# Antibody Fv design against UPF0102 protein CHU_0465

Target, UPF0102 protein CHU_0465 from Cytophaga: MEHIQKGIAGEQKACAFLEQQGYKIIEKNLRIGKGEIDLIAVHNNCMCFIEVKYRKHNRYGFPEEFVTQKKLLKIQETAEAYIYTVNWQGRIRFDVVAITGEELPVHLMDVTL

Starting Fv, with heavy (HC) and light (LC) chains each numbered sequentially: VH: EVQLEQSGAELMKPGASVKISCKATGYDFTDIYLEWIKQRPGHSLEWIGEIGVRKGYIYYNEKVKGKVTFTADASSNTAYMQLSSLTSEDSAVYYCARYTVLSSYWGQGTTLTVSS VL: DIELTQSPATLSVTPGDSVSLSCRASQSVDPFLHWYQQKSHESPRLLIKYATQLVSGIPSRFSGSGSGTDFTLSINSVETEDFGVYFCQQRFGTPPTFGGGTKLDIK

Nothing was measured in the lab; all structures and effects on binding are computed predictions.

## The light-chain loops and HC CDR-H1

Binding-wise, the LC F92→D variant was predicted to be severely impaired relative to the starting design. In CDR-L3, the phenylalanine had rested against K24 and V42 on the target's strands. With aspartate, the model could not place the Fv reliably. A short, charged side chain is probably a poor cover for a valine and the hydrocarbon stem of a lysine.

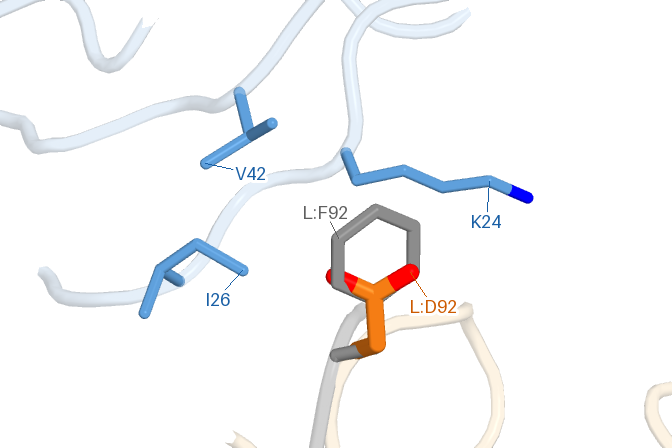
LC F92→D overlaid on the earlier pose near target K24, I26 and V42, with the old side chain gray, the new one orange and target residues blue. Dashes in these pictures mark polar contacts in a single prediction; only those that persist from model to model count as bonds in the text.

Under HC D31→R + LC P31→D, the modelled interface became far weaker, and no dependable pose emerged. HC D31 had formed a salt bridge with target R31, while LC P31 had lain against target V86 and W88. One substitution would turn attraction into repulsion and the other would put a charge on a nonpolar patch, so either could have been responsible.

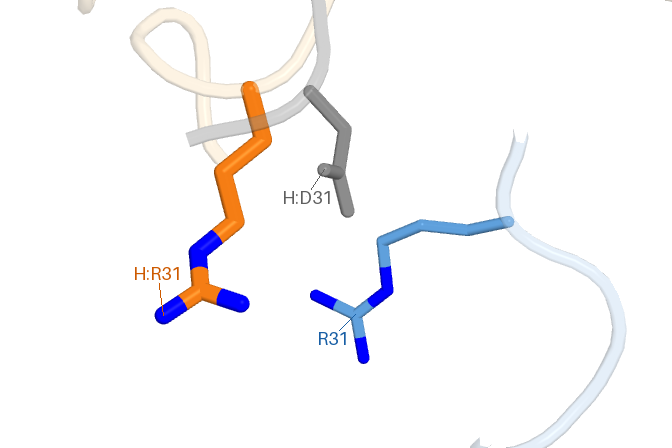
HC D31→R overlaid on the earlier pose beside target R31.

Relative to the starting design, LC P31→I made the Fv a better predicted binder, and this variant became the running best. The isoleucine, in CDR-L1, kept proline's contact with target V86 but not with W88. Elsewhere, HC Y57 gained packing against target E11, HC V101 against target L30, and LC F32 against target V42. Freeing the loop from proline while keeping a nonpolar side chain may have let both chains settle more closely.

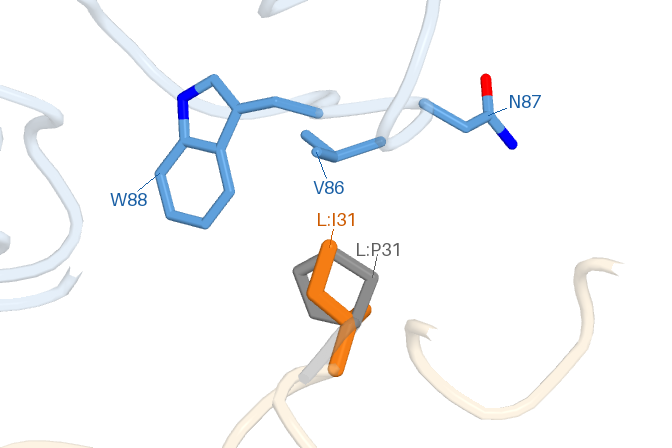
LC P31→I beside target V86, N87 and W88.

## CDR-H2 and CDR-L3 at the first helix and nearby strands

The HC Y57→R substitution was roughly neutral for predicted affinity and was not kept. The tyrosine, in CDR-H2, had leaned on E11 and Q12 of the target's first helix. Arginine lay against target I8 and E11 and formed a salt bridge with the latter, while HC V101 lost its contact with target L30. The new charge pair may only have repaid the cost of shedding water and giving up the ring.

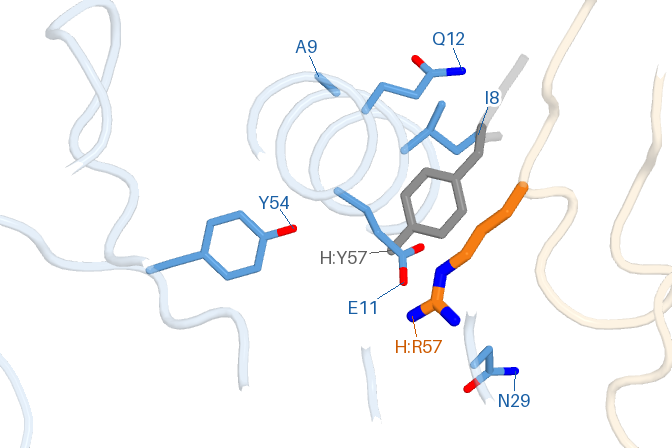
HC Y57→R with target I8, E11 and Q12 among the surrounding residues.

In computed binding, the HC G56→K + LC F92→W variant was impaired, and it was dropped. HC G56 had only grazed target G7, whereas lysine reached target I4. The tryptophan covered the same target residues as phenylalanine in the running best: K24, I26 and V42. HC R54 also came close to the like-charged target R31. That repulsion, the added positive charge or the bulkier ring could have contributed.

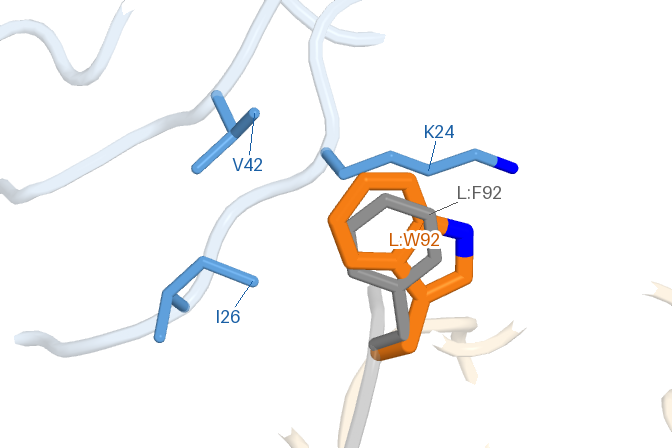
LC F92→W against target K24, I26 and V42.

Under HC G56→Y, the predicted interface became neither stronger nor weaker, so glycine stayed. The ring spread over target I4, G7 and I8, where glycine had made almost no contact. Covering more of this end of the helix apparently added little.

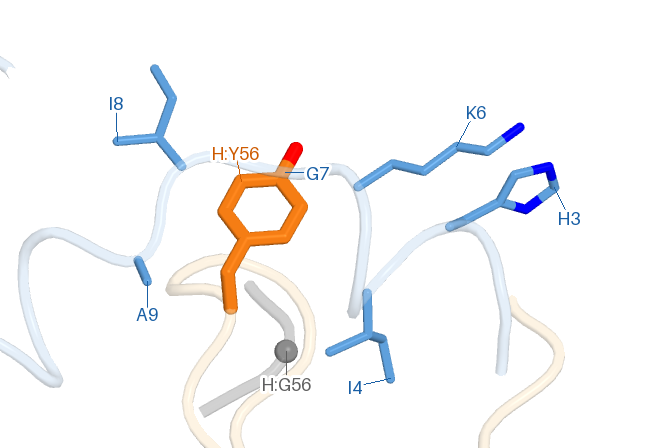
HC G56→Y near target I4, G7 and I8.

Compared with the running best, HC G52→N + LC P96→R gave a better binder in the model, and both substitutions were carried forward. Neither original residue had held a steady target contact. HC N52 hydrogen-bonded to target N29, and LC R96, in CDR-L3, to the backbone of target I25 and I26. HC Y59 gained a hydrogen bond to target E11, while LC G93 lost its backbone bond to target I25. Arginine can donate to several backbone carbonyls at once, and the new bonds together seem to have outweighed both that loss and its nearness to the positive target K28.

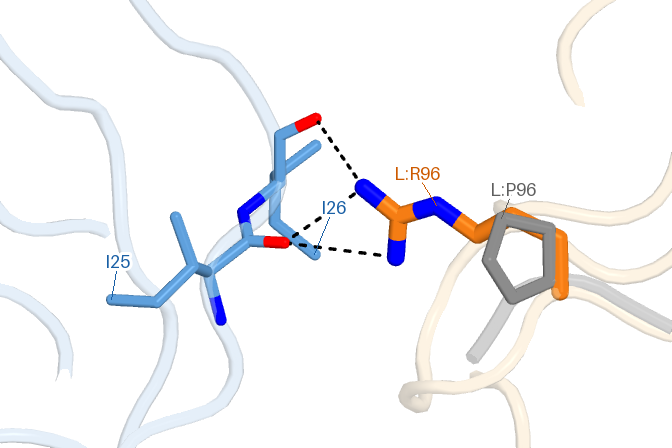
LC P96→R beside target I25 and I26.

The HC I58→T substitution had essentially no effect on expected affinity and was not adopted. Isoleucine had only brushed target Q12, and threonine hydrogen-bonded to it through the binder's backbone, which needs no particular side chain. HC D31 moved away from the like-charged target E36, but HC Y59 lost its packing against target C15, so small effects may have cancelled.

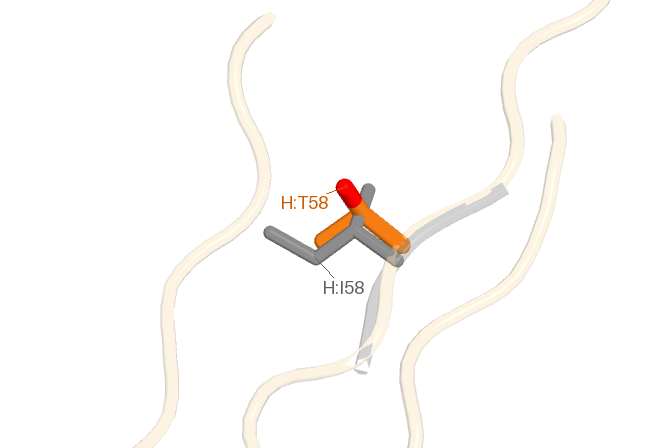
HC I58→T, with no target residue close enough to be drawn.

## CDR-H3, CDR-H2 and the light-chain rim

Binding-wise, the HC Y99→H + LC T94→S variant was predicted to be improved, and it became the running best. HC position 99, in CDR-H3, had no lasting target contact with either side chain, and LC position 94 only skimmed target E19 before and after. Elsewhere, LC Q53 gained hydrogen bonds to the backbone of target T85 and V86, HC Y57 settled against target G7, and HC Y59 left target C15. The substituted residues' own contacts did not explain the gain, which may have been indirect.

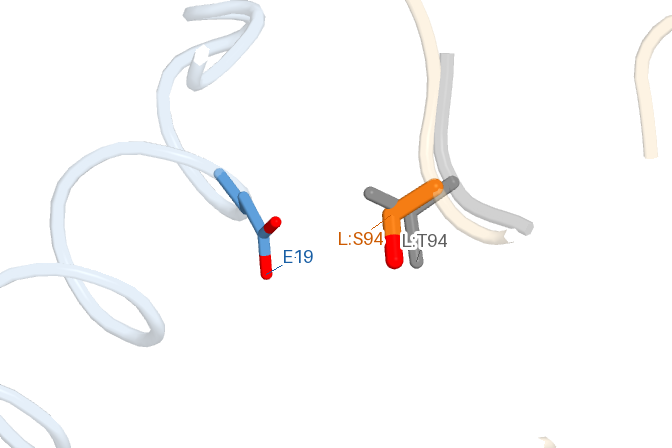
LC T94→S near target E19.

With HC E50→Q + HC R54→Y, the computed interface became much weaker. HC E50 had formed a salt bridge with target K28. In the shifted pose, glutamine made only glancing contact with target L73 and Q76. HC R54 had sat near target R31, and tyrosine removed that repulsion but found no steady partner. HC Y57 lost its hydrogen bond to target G7, LC Q53 its bond to target T85, and LC I31 its packing against target V86. Loss of the salt bridge is a plausible cause, though it was not tested alone.

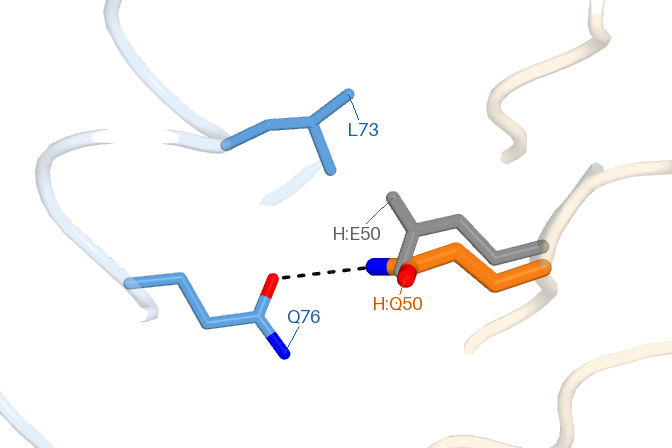
HC E50→Q near target L73 and Q76, with the old binder overlaid on the new pose.

Relative to the running best, HC I58→T + HC S103→D gave an equivalent predicted binder and was set aside. The backbone of HC position 58 bonded to target Q12 with either side chain, and HC position 103 had no steady contact either way. LC I31 picked up target W88 without evident benefit.

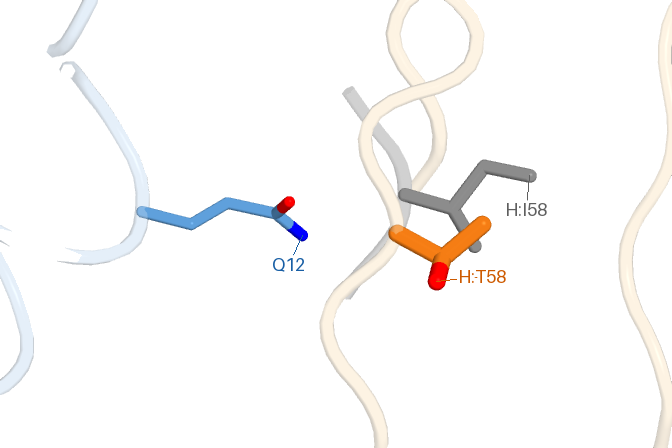
HC I58→T beside target Q12.

## Around target T85, V86 and W88

The HC I58→L + LC Q53→F substitutions sharply reduced predicted affinity. Leucine preserved the backbone bond to target Q12. In CDR-L2, however, glutamine had hydrogen-bonded to the backbone of target T85 and V86, and phenylalanine hardly reached T85. The pose shifted, and LC R96 lost its bond to target I26. Carbonyls at the end of a helix suit an amide donor, so LC Q53→F is the likelier cause, although the pair was not separated.

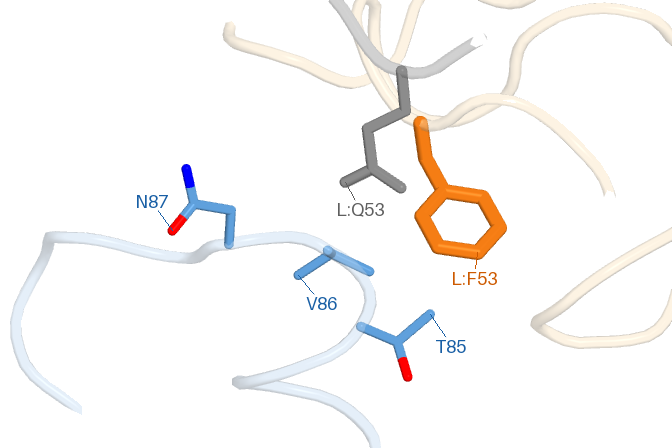
LC Q53→F near target T85, V86 and N87.

In modelled binding, the HC D31→L + HC L102→Q variant was greatly impaired, with no trustworthy pose. In the running best, HC D31 had been only marginally in touch with target R31, as had HC L102 with target T85. Such faint contacts did not explain so large a drop, though longer-range attraction to target R31 may have mattered.

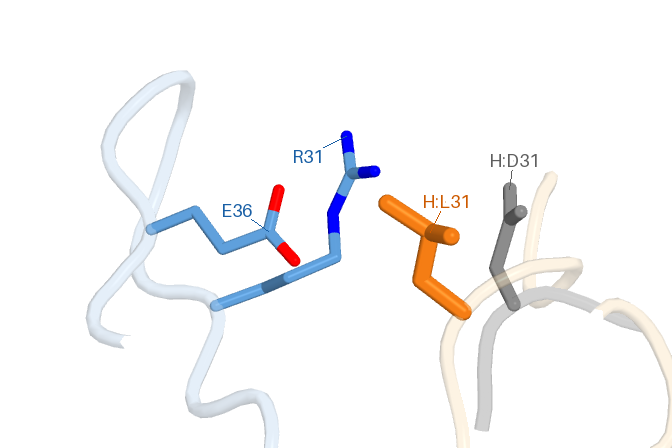
HC D31→L overlaid on the earlier pose near target R31 and E36.

Under LC I31→Y + LC G93→L, the interface was expected to become far weaker, and the Fv could not be positioned with confidence. The isoleucine had rested on target V86, and the glycine had just reached target K24. Both replacements were larger, so crowding is possible, as is a change in the shape of CDR-L3 without its glycine.

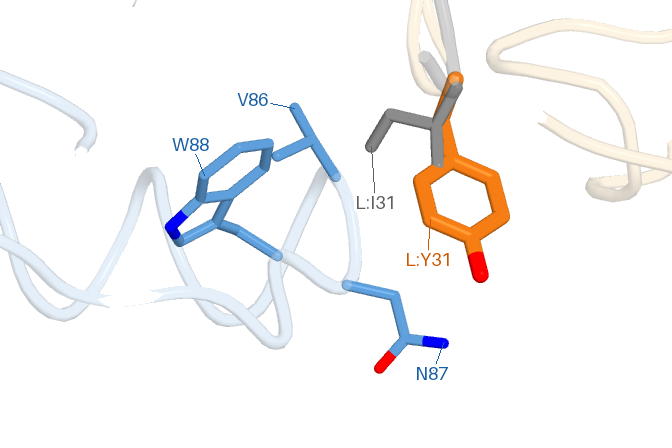
LC I31→Y overlaid on the earlier pose near target V86, N87 and W88.

Against the running best, HC L102→F produced a comparable binder in the prediction and was not retained. The ring made fuller contact with target T85 than leucine had, and HC Y59 regained target C15. As at HC position 56, extra packing at a lightly engaged site seemed to count for little.

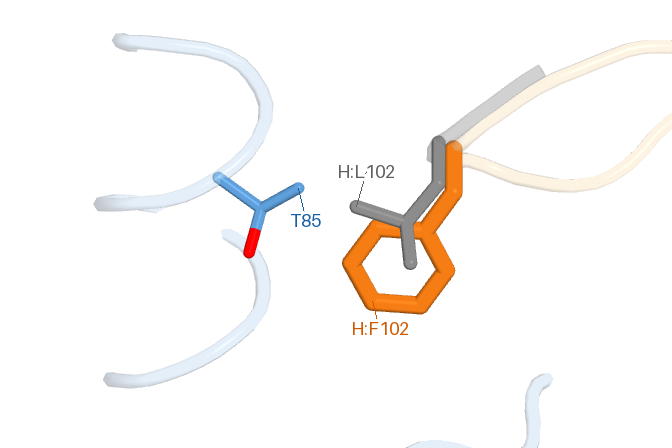
HC L102→F beside target T85.

The HC S103→D substitution alone was neutral with respect to computed affinity, so serine stayed. Neither side chain engaged the target steadily, which suggests that the added charge had no close partner.

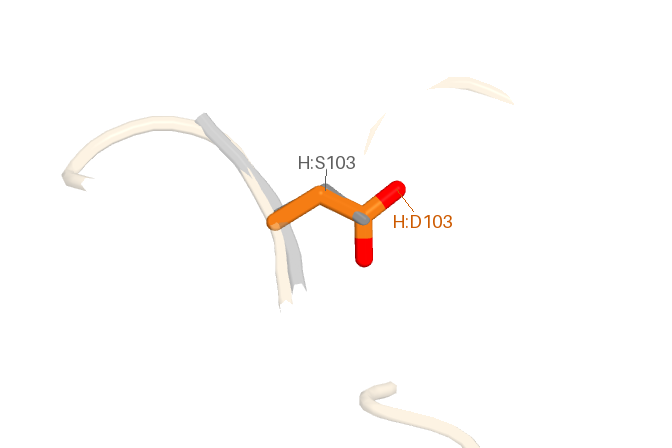
HC S103→D, with no target residue near enough to be shown.

## The strand surface around target I26

Binding-wise, the LC F32→K variant was predicted to be heavily impaired. This CDR-L1 phenylalanine had nestled among target I26, V42 and W88, and with lysine no reliable pose was found. The substitution probably both removed a broad nonpolar surface and pushed a charge into a hydrophobic site.

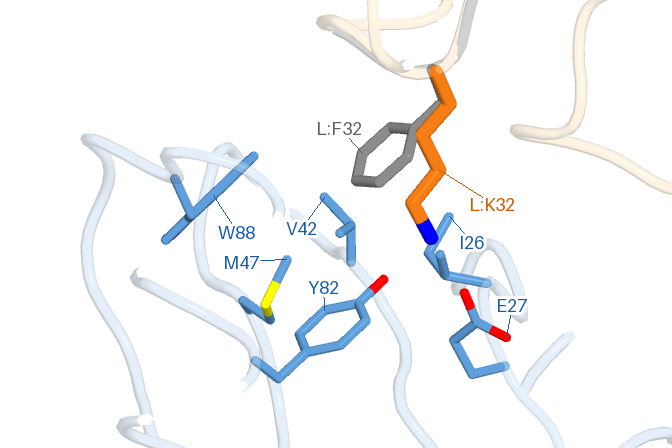
LC F32→K overlaid on the earlier pose among target I26, V42, M47, Y82 and W88.

Under LC R96→P, the modelled interface became weaker, and arginine stayed. Restoring proline removed the hydrogen bonds to the backbone of target I25 and I26 and left no steady contact in their place. Because HC N52 was still present, this variant showed that the arginine contributed in its own right. The asparagine's share remained unknown.

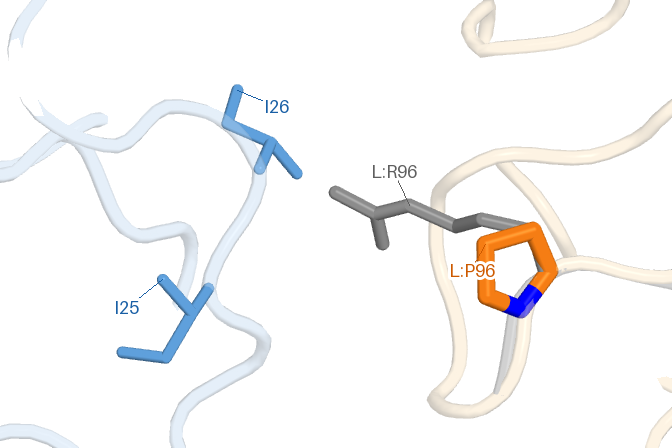
LC R96→P beside target I25 and I26.

## The whole interface

The overall best design carried HC G52→N + HC Y99→H + LC P31→I + LC T94→S + LC P96→R. It was predicted to bind far better than the starting design, with a confidently modelled interface.

Final Fv: VH: EVQLEQSGAELMKPGASVKISCKATGYDFTDIYLEWIKQRPGHSLEWIGEINVRKGYIYYNEKVKGKVTFTADASSNTAYMQLSSLTSEDSAVYYCARHTVLSSYWGQGTTLTVSS VL: DIELTQSPATLSVTPGDSVSLSCRASQSVDIFLHWYQQKSHESPRLLIKYATQLVSGIPSRFSGSGSGTDFTLSINSVETEDFGVYFCQQRFGSPRTFGGGTKLDIK

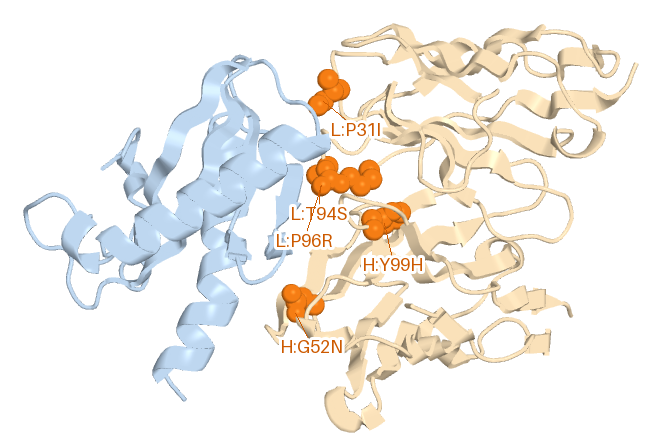
The final complex, with the target pale blue, the binder pale orange and side chains that differ from the start as orange spheres.

The predictions favored nonpolar light-chain cover for the target's hydrophobic surface: phenylalanine at LC 32 against target I26, V42 and W88, phenylalanine at LC 92 against target K24, I26 and V42, and isoleucine at LC 31, alongside LC Y50, against target V86. They also favored hydrogen-bond donors facing the target's backbone, namely arginine at LC 96 and, less certainly, glutamine at LC 53.

On the heavy chain, the favored design kept acidic HC E50 opposite target K28, the tyrosines HC Y33, Y57 and Y59 around target E11, and HC V101 against target Y82 and T85. Arginine served about equally well at HC 57, and neither rings at HC 56 and 102 nor threonine at HC 58 or aspartate at HC 103 brought a predicted gain.

The clearest thing to avoid was a charged side chain in place of LC F32 or F92. Paired substitutions also cautioned against removing the acids at HC 31 and 50, replacing the amide at LC 53 with a ring, putting an acid at LC 31, or adding further bulk at LC 31, 92 and 93.